# Shaping a minibinder against a YigZ family protein

The target is a YigZ family protein from the Bacteroidota/Chlorobiota group, possibly a single domain of it. Its binding site combines strands, neighboring loops and a little helix. The binder is a helical miniprotein of 70 residues. All structures and outcomes here are predicted by computation, and none has been measured experimentally.

Target sequence: MSDTYRTIDESARAEQTVEGSRFLAEAMPVSDRRAVTECIETICEREHKATHHCTAYRLGREGEDFRYDDDGEPSGTAGKPILRQIDARDLTNTLVVVTRYFGGTELGTGGLARAYGDAASAALDRASLVERVVRTPVRVRFDYDDTAPAEQVLRQFDTEVQESTYTDVTTLTVGVRPSEVEAFVDAFTNALSDRGELLGVGG

Starting binder: NEEERREIREFFERLIARMKEAGMDPEQIAEIERMFEEAMAAGESVDSLYYFLSNVIHIFEKYLRYVARQ

Backbone model:
């Protein structure tokens, strides 16, 4: 498991014409399935006169949640070629939609696969590829008297406070690099002389 | 064969009529009609013509879903 994953920074678009058919490809960063659904619905609404809205995406730090959709094209001729372009760049948290305006000429299955793959490739080539840090949530709880040592531990690691709650105690959700989680928990426990509480690790 | 081509044209004409009744954009319909006539005139195979029809049906289905959401 890596502390980082590759994705795209901003949306990118490309358009190609093959034998009279127009292929409009859009590559978009997405964080979850709700974002995927919203992006696809927005594109379908905008391009409602198009013949097909073929899609592929990967989600998750290892790209473990993925789907592709041929949207009425012959099986395997659109979504899978699109997904291959995402995978060729080792991307996750990435959605590509290729919208086709049918141009009257049949391309055949090989021609379709090339057209959808090339359109996806063109959009992804225009995108800025970036590396982002995975943040494993670690929930901790400590007394106000332990605030200074707790904060010192937070400064020792590459952390991001994702959530905080202040009652009679402090409860934090700290985003920690996966490779540093064990060391972070050890440092937290030691700095508070075992007075603090580890509530959980992971999402 | 010529009989299949005649049946394809009859089906296409009924499909176009339904698209007009449903309020699809006349310019889009005219372009679809133009593409169909070009395919027929070029002597496209029956299989290619069925593929053309499947795309037109798909366009119409997407249109109907679109208007249902408005």
């Amino acid at each position: 498991m890596s502390d980082t994953y590759r994705t795209i920074d901003e949306s990118a678009r490309a358009e190609q014409t093959v034998e009279g058919s127009r292929f409009l490809a859009e590559a978009m960063p997405v964080s979850d399935r709700r974002a995927v659904t919203e992006c696809i619905e927005t594109i379908c609404e905008r391009e409602h006169k198009a013949t097909h809205h073929c899609t592929a995406y990967r989600l998750g730090r290892e790209g473990e949640d993925f789907r592709y959709d041929d949207d009425g094209e012959p099986s395997g001729t659109a979504g899978k070629p699109i997904l291959r372009q995402i995978d060729a760049r080792d991307l996750t948290n990435t959605l590509v939609v290729v919208t086709r305006y049918f141009g009257g000429t049949e391309l055949g299955t090989g021609g379709l696969a090339r057209a959808y793959g090339d359109a996806a490739s063109a959009a992804l080539d225009r995108a800025s590829l970036v590396e982002r840090v995975v943040r494993t949530p670690v929930r901790v709880r400590f007394d106000y008297d332990d605030t200074a040592p707790a904060e010192q531990v937070l400064r020792q690691f590459d952390t991001e406070v994702q959530e905080s709650t202040y009652t009679d105690v402090t409860t934090l959700t700290v985003g920690v690099r996966p490779s540093e989680v064990e060391a972070f928990v050890d440092a937290f426990t030691n700095a508070l002389s075992d007075r603090g509480e580890l509530l959980g690790v992971g999402g | 064969n010529e009989e299949e081509r005649r049946e394809i044209r009859e089906f296409f004409e009924r499909l176009i009529a339904r698209m007009k009744e449903a309020g699809m954009d006349p310019e889009q319909i005219a372009e679809i009609e133009r593409m169909f006539e070009e395919a027929m005139a070029a002597g496209e195979s029956v299989d290619s013509l069925y593929y053309f029809l499947s795309n037109v049906i798909h366009i119409f289905e997407k249109y109907l879903r679109y208007v249902a959401r408005q």

On the target, the strands supply T51, H52, H53 and R100, and the helix supplies E45. The loops contribute H48 to A50, the acidic stretch D71 to E73, and F102 to E106, where an aromatic ring sits beside exposed glycines.

The binder meets this surface mainly with helix 3, helped by Q28 and M35 in helix 2 and D25 in a loop. Each round makes one or more swaps in the current lead, the best design so far, and is compared with it.

## Round 1: Y66S

With Y66S, computed binding goes down sharply. The binder's tyrosine, late in helix 3, lies against target E45 and H48, whereas the serine variant cannot be placed reliably on the target. Serine keeps a hydroxyl but has no ring and little reach, so the loss of covered surface is a likely cause. The starting design remains the current lead.

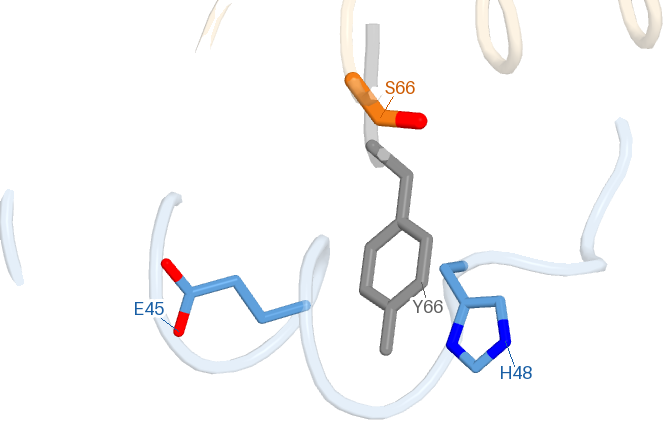
Y66S beside target E45 and H48, with the old side chain gray, the new one orange and target residues blue. In every panel, a dashed line is a polar contact in that particular model; the text counts only contacts that most of the models share.

## Round 2: N55E

The modelled interface improves with N55E. In the middle of helix 3, asparagine hydrogen-bonds to target H52 and touches T51 and F102. Glutamate keeps the H52 bond and the F102 contact but leaves T51, while binder Y51 gains contact with F102.

A carboxylate may be a stronger partner for histidine than an amide is, enough to offset the like charge of target E73 nearby. E55 is carried forward.

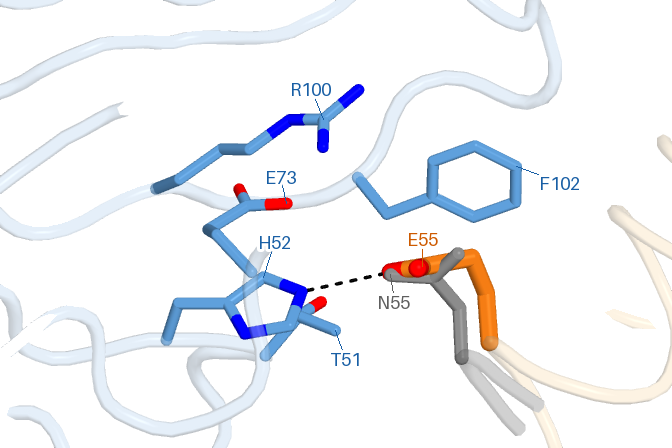
N55E among target T51, H52, E73, R100 and F102.

## Round 3: F52M+I59A+Y66F

F52M+I59A+Y66F is strongly disfavored by the calculation, which finds no dependable binding arrangement. In the current lead, these helix 3 residues cover separate target patches: F52 meets F102 and G104, I59 meets T51, and Y66 meets H48. The swaps remove a ring, shorten a hydrophobic side chain and delete a hydroxyl, respectively. Any of these could matter, and none is kept.

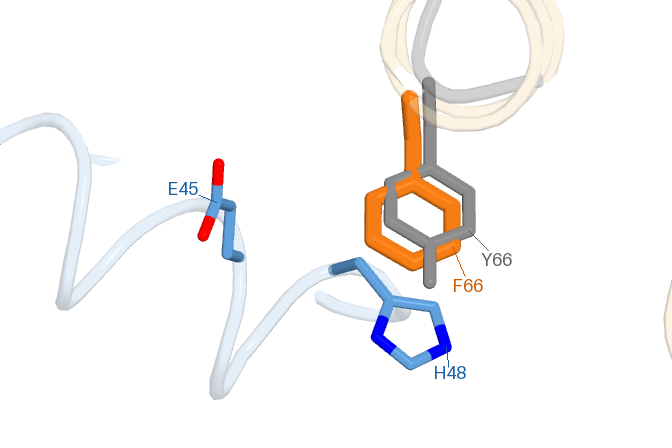
Y66F with target E45 and H48.

## Round 4: E38A+S48E+I59L

Computed binding goes up with E38A+S48E+I59L, and all three swaps enter the current lead. Binder position 38, in helix 2, has no lasting target contact before or after. In helix 3, position 48 only grazes target E106 as either residue, and leucine at 59 rests against target T51 as isoleucine did.

The contacts do not explain the gain. Alanine and leucine both suit helices well, but that contribution is only a possibility.

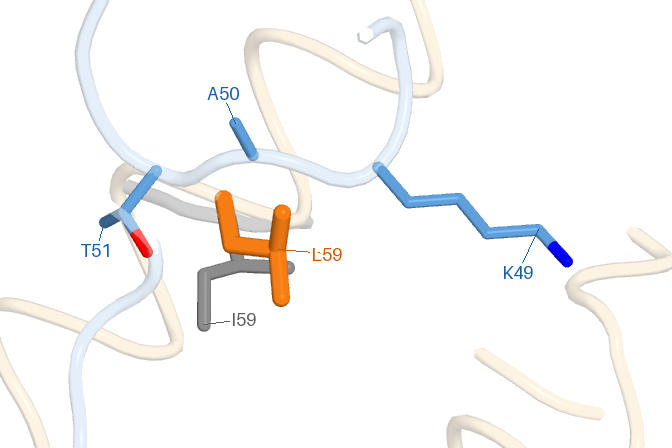
I59L near target K49, A50 and T51.

## Round 5: M35Y+E55R+K62R

Under M35Y+E55R+K62R, the modelled interface deteriorates severely, and the binder's position becomes uncertain. Previously, binder M35 lay against target G103, E55 bonded to target H52, and K62 formed a hydrogen bond with target H53 and a salt bridge with D71.

Tyrosine is bulkier than methionine, arginine reverses the charge at 55, and at 62 it keeps the charge in a broader group. Their effects cannot be separated, and the current lead stands.

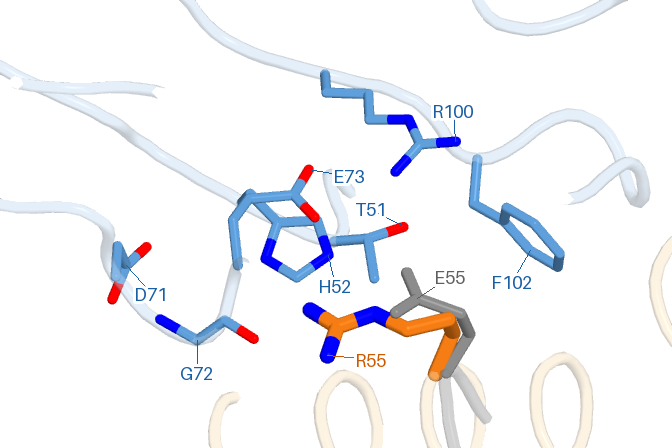
E55R laid onto the earlier design's pose, with target H52, E73, R100 and F102.

## Round 6: Q28K+Y51F+K62Y

The calculation heavily disfavors Q28K+Y51F+K62Y, leaving no trustworthy model of the complex. Each swap alters a polar partner. Binder Q28 bonds to the backbone of target K49, and lysine would bring positive charge beside that residue. Phenylalanine at 51 lacks the hydroxyl that bonds to target R100, while tyrosine at 62 cannot make the salt bridge to target D71. All are plausible costs, and the swaps are dropped.

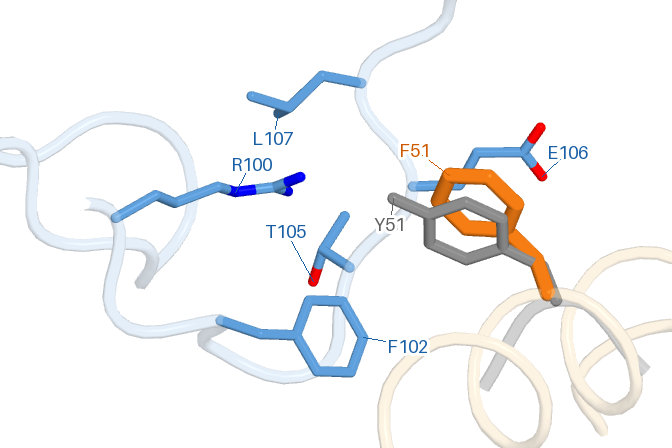
Y51F laid onto the earlier design's pose, near target R100, F102 and E106.

## Round 7: E55K

E55K sends computed binding steeply down, so glutamate stays. The variant has no reliable placement. Lysine might seem a natural partner for target E73, but it cannot accept a hydrogen bond from target H52, and it brings positive charge toward target R100. Pairing with the histidine appears to matter more than relieving repulsion from E73.

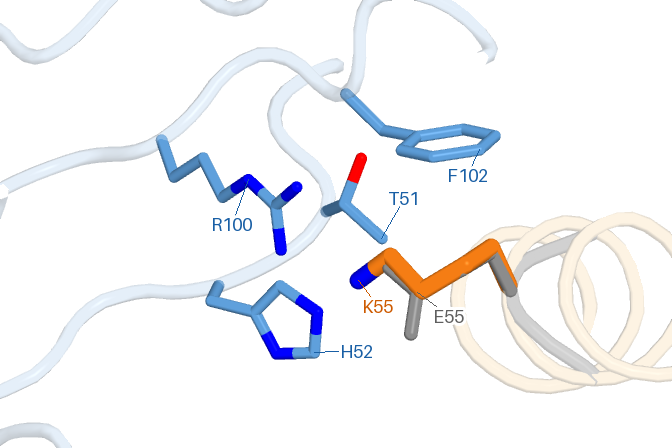
E55K laid onto the earlier design's pose, among target T51, H52, R100 and F102.

## Round 8: Y66K

The modelled interface deteriorates greatly with Y66K. The binder's tyrosine rests against target H48, while the lysine variant yields no credible docking. Lysine is long and could in principle pair with target E45, yet it fares badly, as serine did. This suggests that a broad ring matters more here than reach or charge. Y66 is retained.

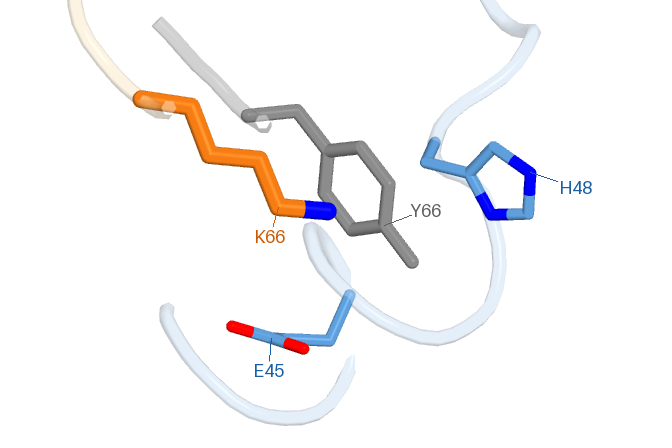
Y66K alongside target E45 and H48.

## Round 9: E55G

For E55G, computed binding goes down by a wide margin, and the complex is no longer well defined. Glycine removes the acid near target E73, but also the groups that bond to target H52 and touch F102. It tends to destabilize helices as well, so both contact and shape may suffer. The current lead keeps E55.

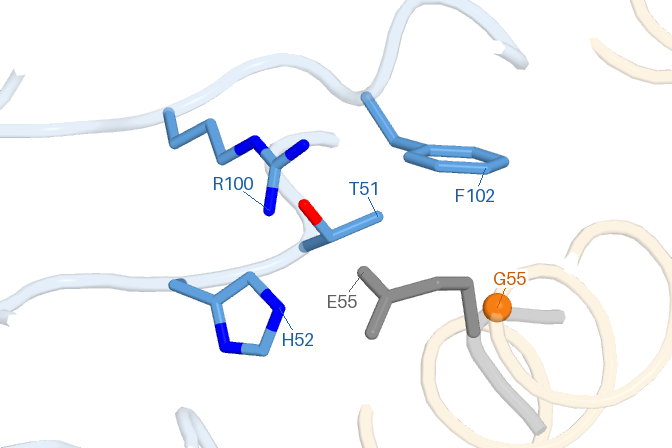
E55G with target T51, H52, R100 and F102.

## Round 10: D25T+E44R+K62E

D25T+E44R+K62E is strongly disfavored by the calculation and set aside, with no dependable structure to inspect. In the binder's loops, D25 forms a salt bridge with target K49, and E44 only brushes target G104. Threonine cannot keep that bridge. Meanwhile, K62E would put an acid opposite target D71, replacing attraction with repulsion. Disrupted charge pairing is a reasonable explanation, though no swap is tested alone.

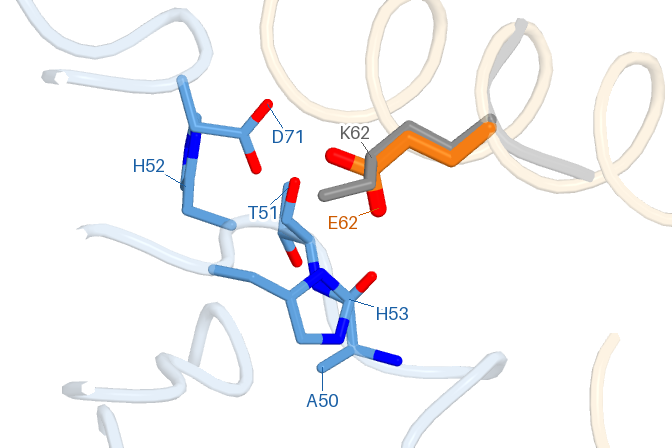
K62E laid onto the earlier design's pose, near target T51, H52, H53 and D71.

## Round 11: Y51W+F52Y+Y66W

Computed binding goes down with Y51W+F52Y+Y66W. Binder W51 loses tyrosine's bond to target R100 and its F102 contact, lying instead along G104, T105 and E106. Binder Y52 keeps target F102 but leaves G104. W66 holds target H48 and adds contact and a hydrogen bond with E45.

Elsewhere, binder M35 reaches target F102, and binder E48 bonds to the backbone of target E106, close to its like charge. These gains may not repay the lost R100 bond and altered fit. The current lead is unchanged.

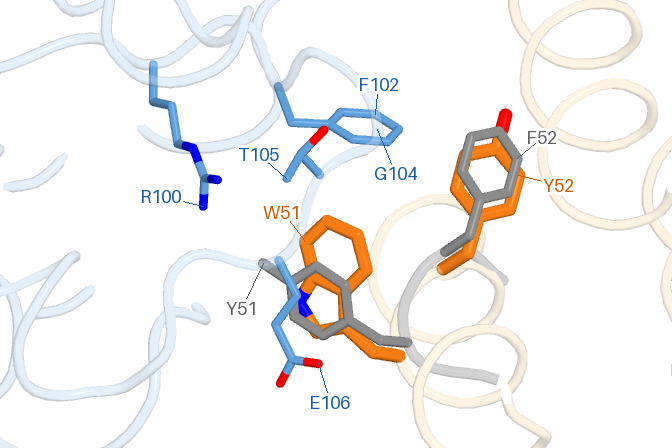
Y51W and F52Y against target R100, F102, G104, T105 and E106.

## Round 12: E44K+S54A+H58Y

E44K+S54A+H58Y is favored by the calculation and becomes the current lead. Binder position 44 trades a glancing contact with target G104 for one with T105. Position 54, in helix 3, makes no steady target contact either way.

Farther along that helix, histidine at 58 touched target T51 and H52 and bonded to the backbones of T51 and D71. Tyrosine extends the packing to D71 and G72, hydrogen-bonding to both backbones and to the D71 side chain. Binder K62 takes over the T51 backbone bond. The longer, hydroxyl-tipped ring plausibly suits this loop, although the gain belongs to the swaps together.

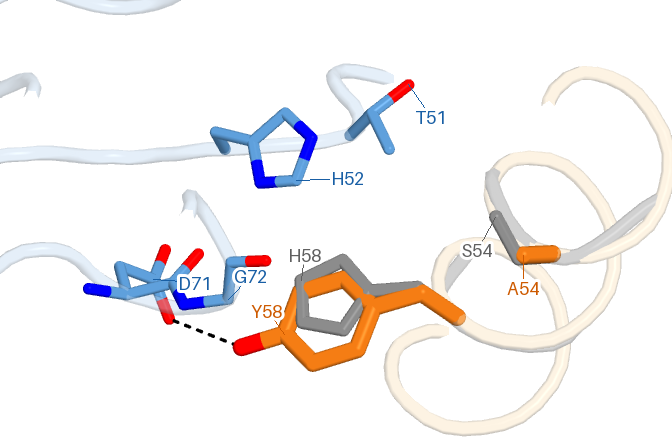
H58Y and S54A with target T51, H52, D71 and G72.

## Round 13: Q28D+K44Q+Y51R

With Q28D+K44Q+Y51R, the modelled interface deteriorates markedly. Binder D28 exchanges the backbone bond to target K49 for a salt bridge, while binder D25 loses its packing there. Position 44 stays peripheral, now skimming target G104. Binder R51 keeps contact with target E106 but loses F102 and the R100 bond.

Binder M35 gains target G104, and E55 pairs with target R100 while nearing the acidic E106. The new salt bridges apparently cannot make up for the lost fit, and the swaps are discarded.

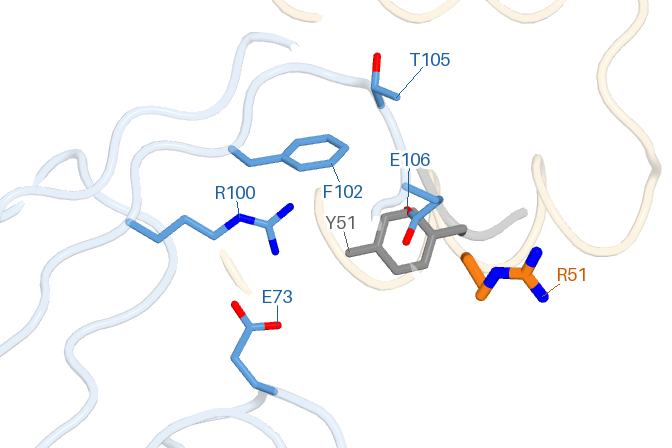
Y51R among target E73, R100, F102, T105 and E106.

## Round 14: R69K

R69K leaves computed binding essentially unchanged. Near the end of the binder's helix 3, neither side chain holds a steady contact with the target. A neutral result fits an exchange of positive residues outside the interface, and the current lead retains arginine.

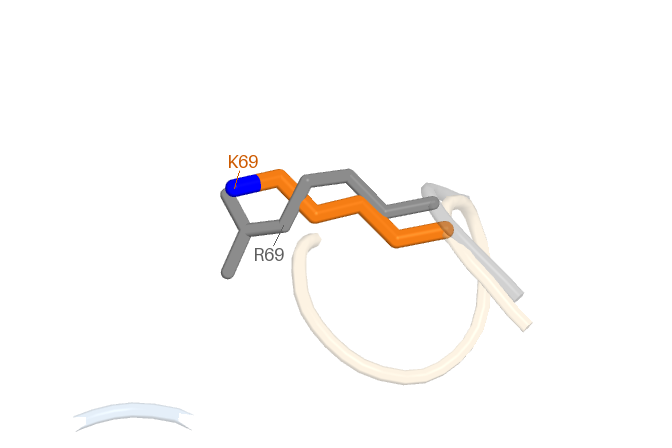
R69K, with no target residue close enough to be drawn.

## Round 15: E55N+Y58R+L59I

The calculation disfavors E55N+Y58R+L59I by a large margin. Binder N55 touches target F102 but loses the H52 bond. R58 makes a salt bridge with target D71 and bonds to H52 and the T51 and D71 backbones, but gives up tyrosine's packing against D71 and G72. I59 still meets target T51.

Binder K62 trades its T51 backbone bond for packing against target T51 and H53, and binder Q70 bonds to target E45. Reversing the earlier gain at 55 and removing the ring at 58 may both contribute. Nothing is carried forward.

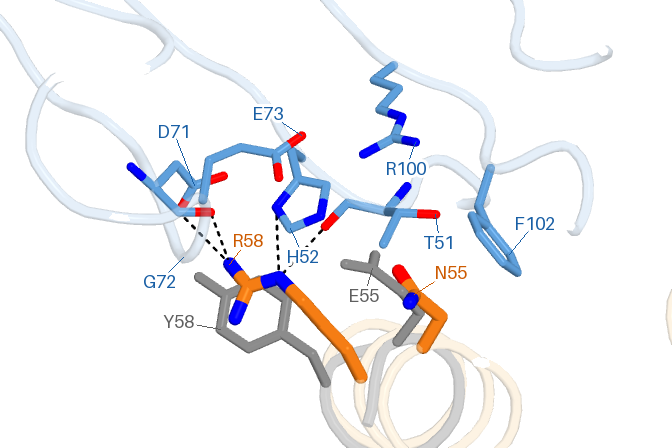
Y58R and E55N near target T51, H52, D71, G72 and F102.

## Round 16: Q28E+F52V+Y66N

Computed binding goes down drastically with Q28E+F52V+Y66N, and the binder has no well-supported position. Glutamate at 28 lacks the amide that can donate a hydrogen bond to the target's K49 backbone. Valine and asparagine remove the rings covering target F102 and G104, and target E45 and H48, respectively. The result fits the earlier Y66 losses without isolating any swap, and the current lead stays.

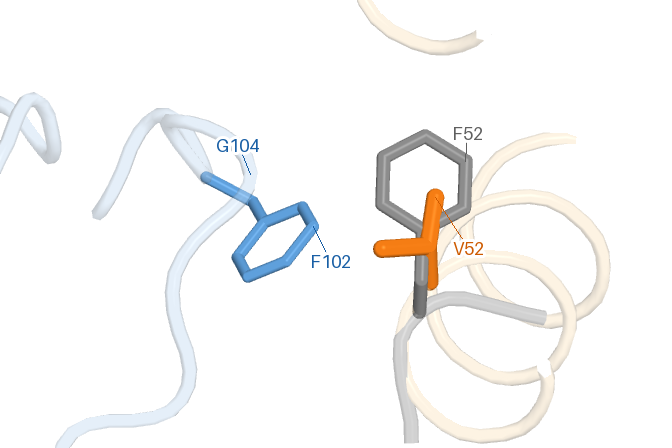
F52V beside target F102 and G104.

## Round 17: Y58N

Y58N makes the modelled interface deteriorate substantially. Binder N58 bonds only to the backbone of target T51, losing tyrosine's packing and its bonds to the D71 and G72 loop. Binder K62 exchanges its own T51 bond for packing, and binder Q70 bonds to target E45.

This single swap shows that Y58 matters to the prediction, probably because it both covers the strand and reaches the loop. Tyrosine is kept.

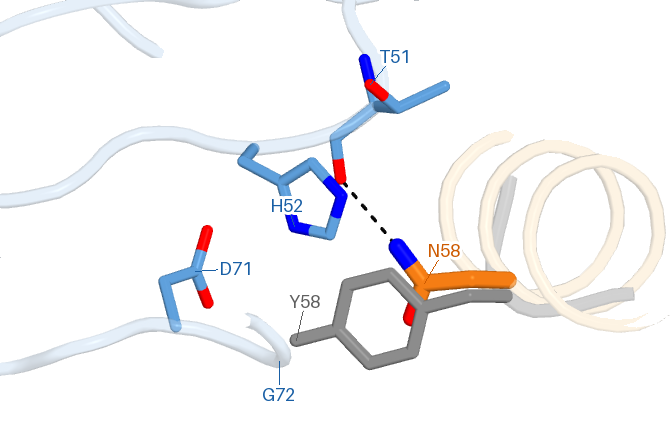
Y58N with target T51, H52, D71 and G72.

## Round 18: E48A+Y51R+E55N

E48A+Y51R+E55N is heavily disfavored by the calculation, with no convincing placement of the binder. Binder E48 had only a marginal contact with target E106. Y51 and E55, however, bonded to target R100 and H52, respectively, and both touched F102. Changing them together may undermine that whole patch, though the blame cannot be divided. The swaps are not adopted.

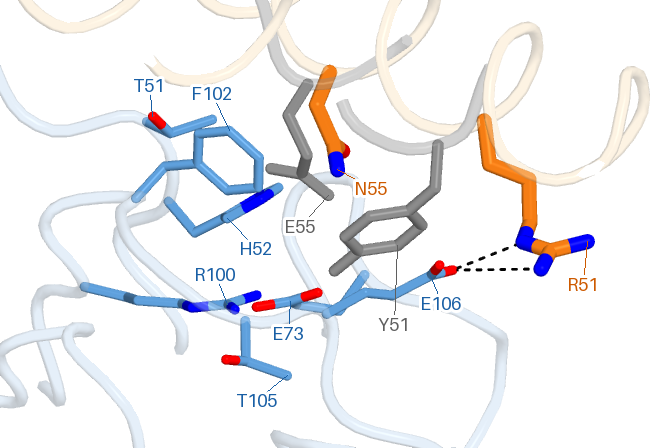
E55N and Y51R among target H52, E73, R100, F102 and E106.

## What the predictions favor

The best design is the lead from round 12, carrying E38A+E44K+S48E+S54A+N55E+H58Y+I59L. Its computed binding is far better than the starting design's, and its interface is predicted with confidence.

Final binder: NEEERREIREFFERLIARMKEAGMDPEQIAEIERMFEAAMAAGKSVDELYYFLAEVIYLFEKYLRYVARQ

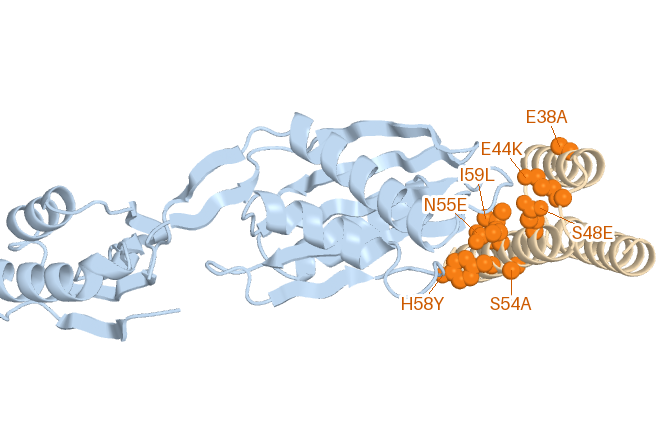
The final complex, with the target pale blue, the binder pale orange and side chains that differ from the start shown as orange spheres.

The clearest preferences lie along the binder's helix 3. The predictions favor glutamate at 55 to bond with target H52, tyrosine at 58 to span target T51, H52, D71 and G72, and tyrosine at 66 to cover target E45 and H48.

Other positions changed only in combination, so their support is weaker. The favored design uses binder Y51 to bond with target R100, F52 to cover target F102 and G104, and L59 to meet target T51. Binder K62 links target T51, H53 and D71. At the margins, binder D25 and Q28 hold target K49, and M35 rests against target G103. Binder positions 38, 44, 48, 54 and 69 contribute little direct contact.

The predictions argue against lysine or glycine at 55, asparagine at 58, and serine or lysine at 66. More tentatively, they discourage giving up an interface ring for a new salt bridge. Overall, they favor aromatic side chains fitted to the target's surface, with polar groups placed to meet specific partners.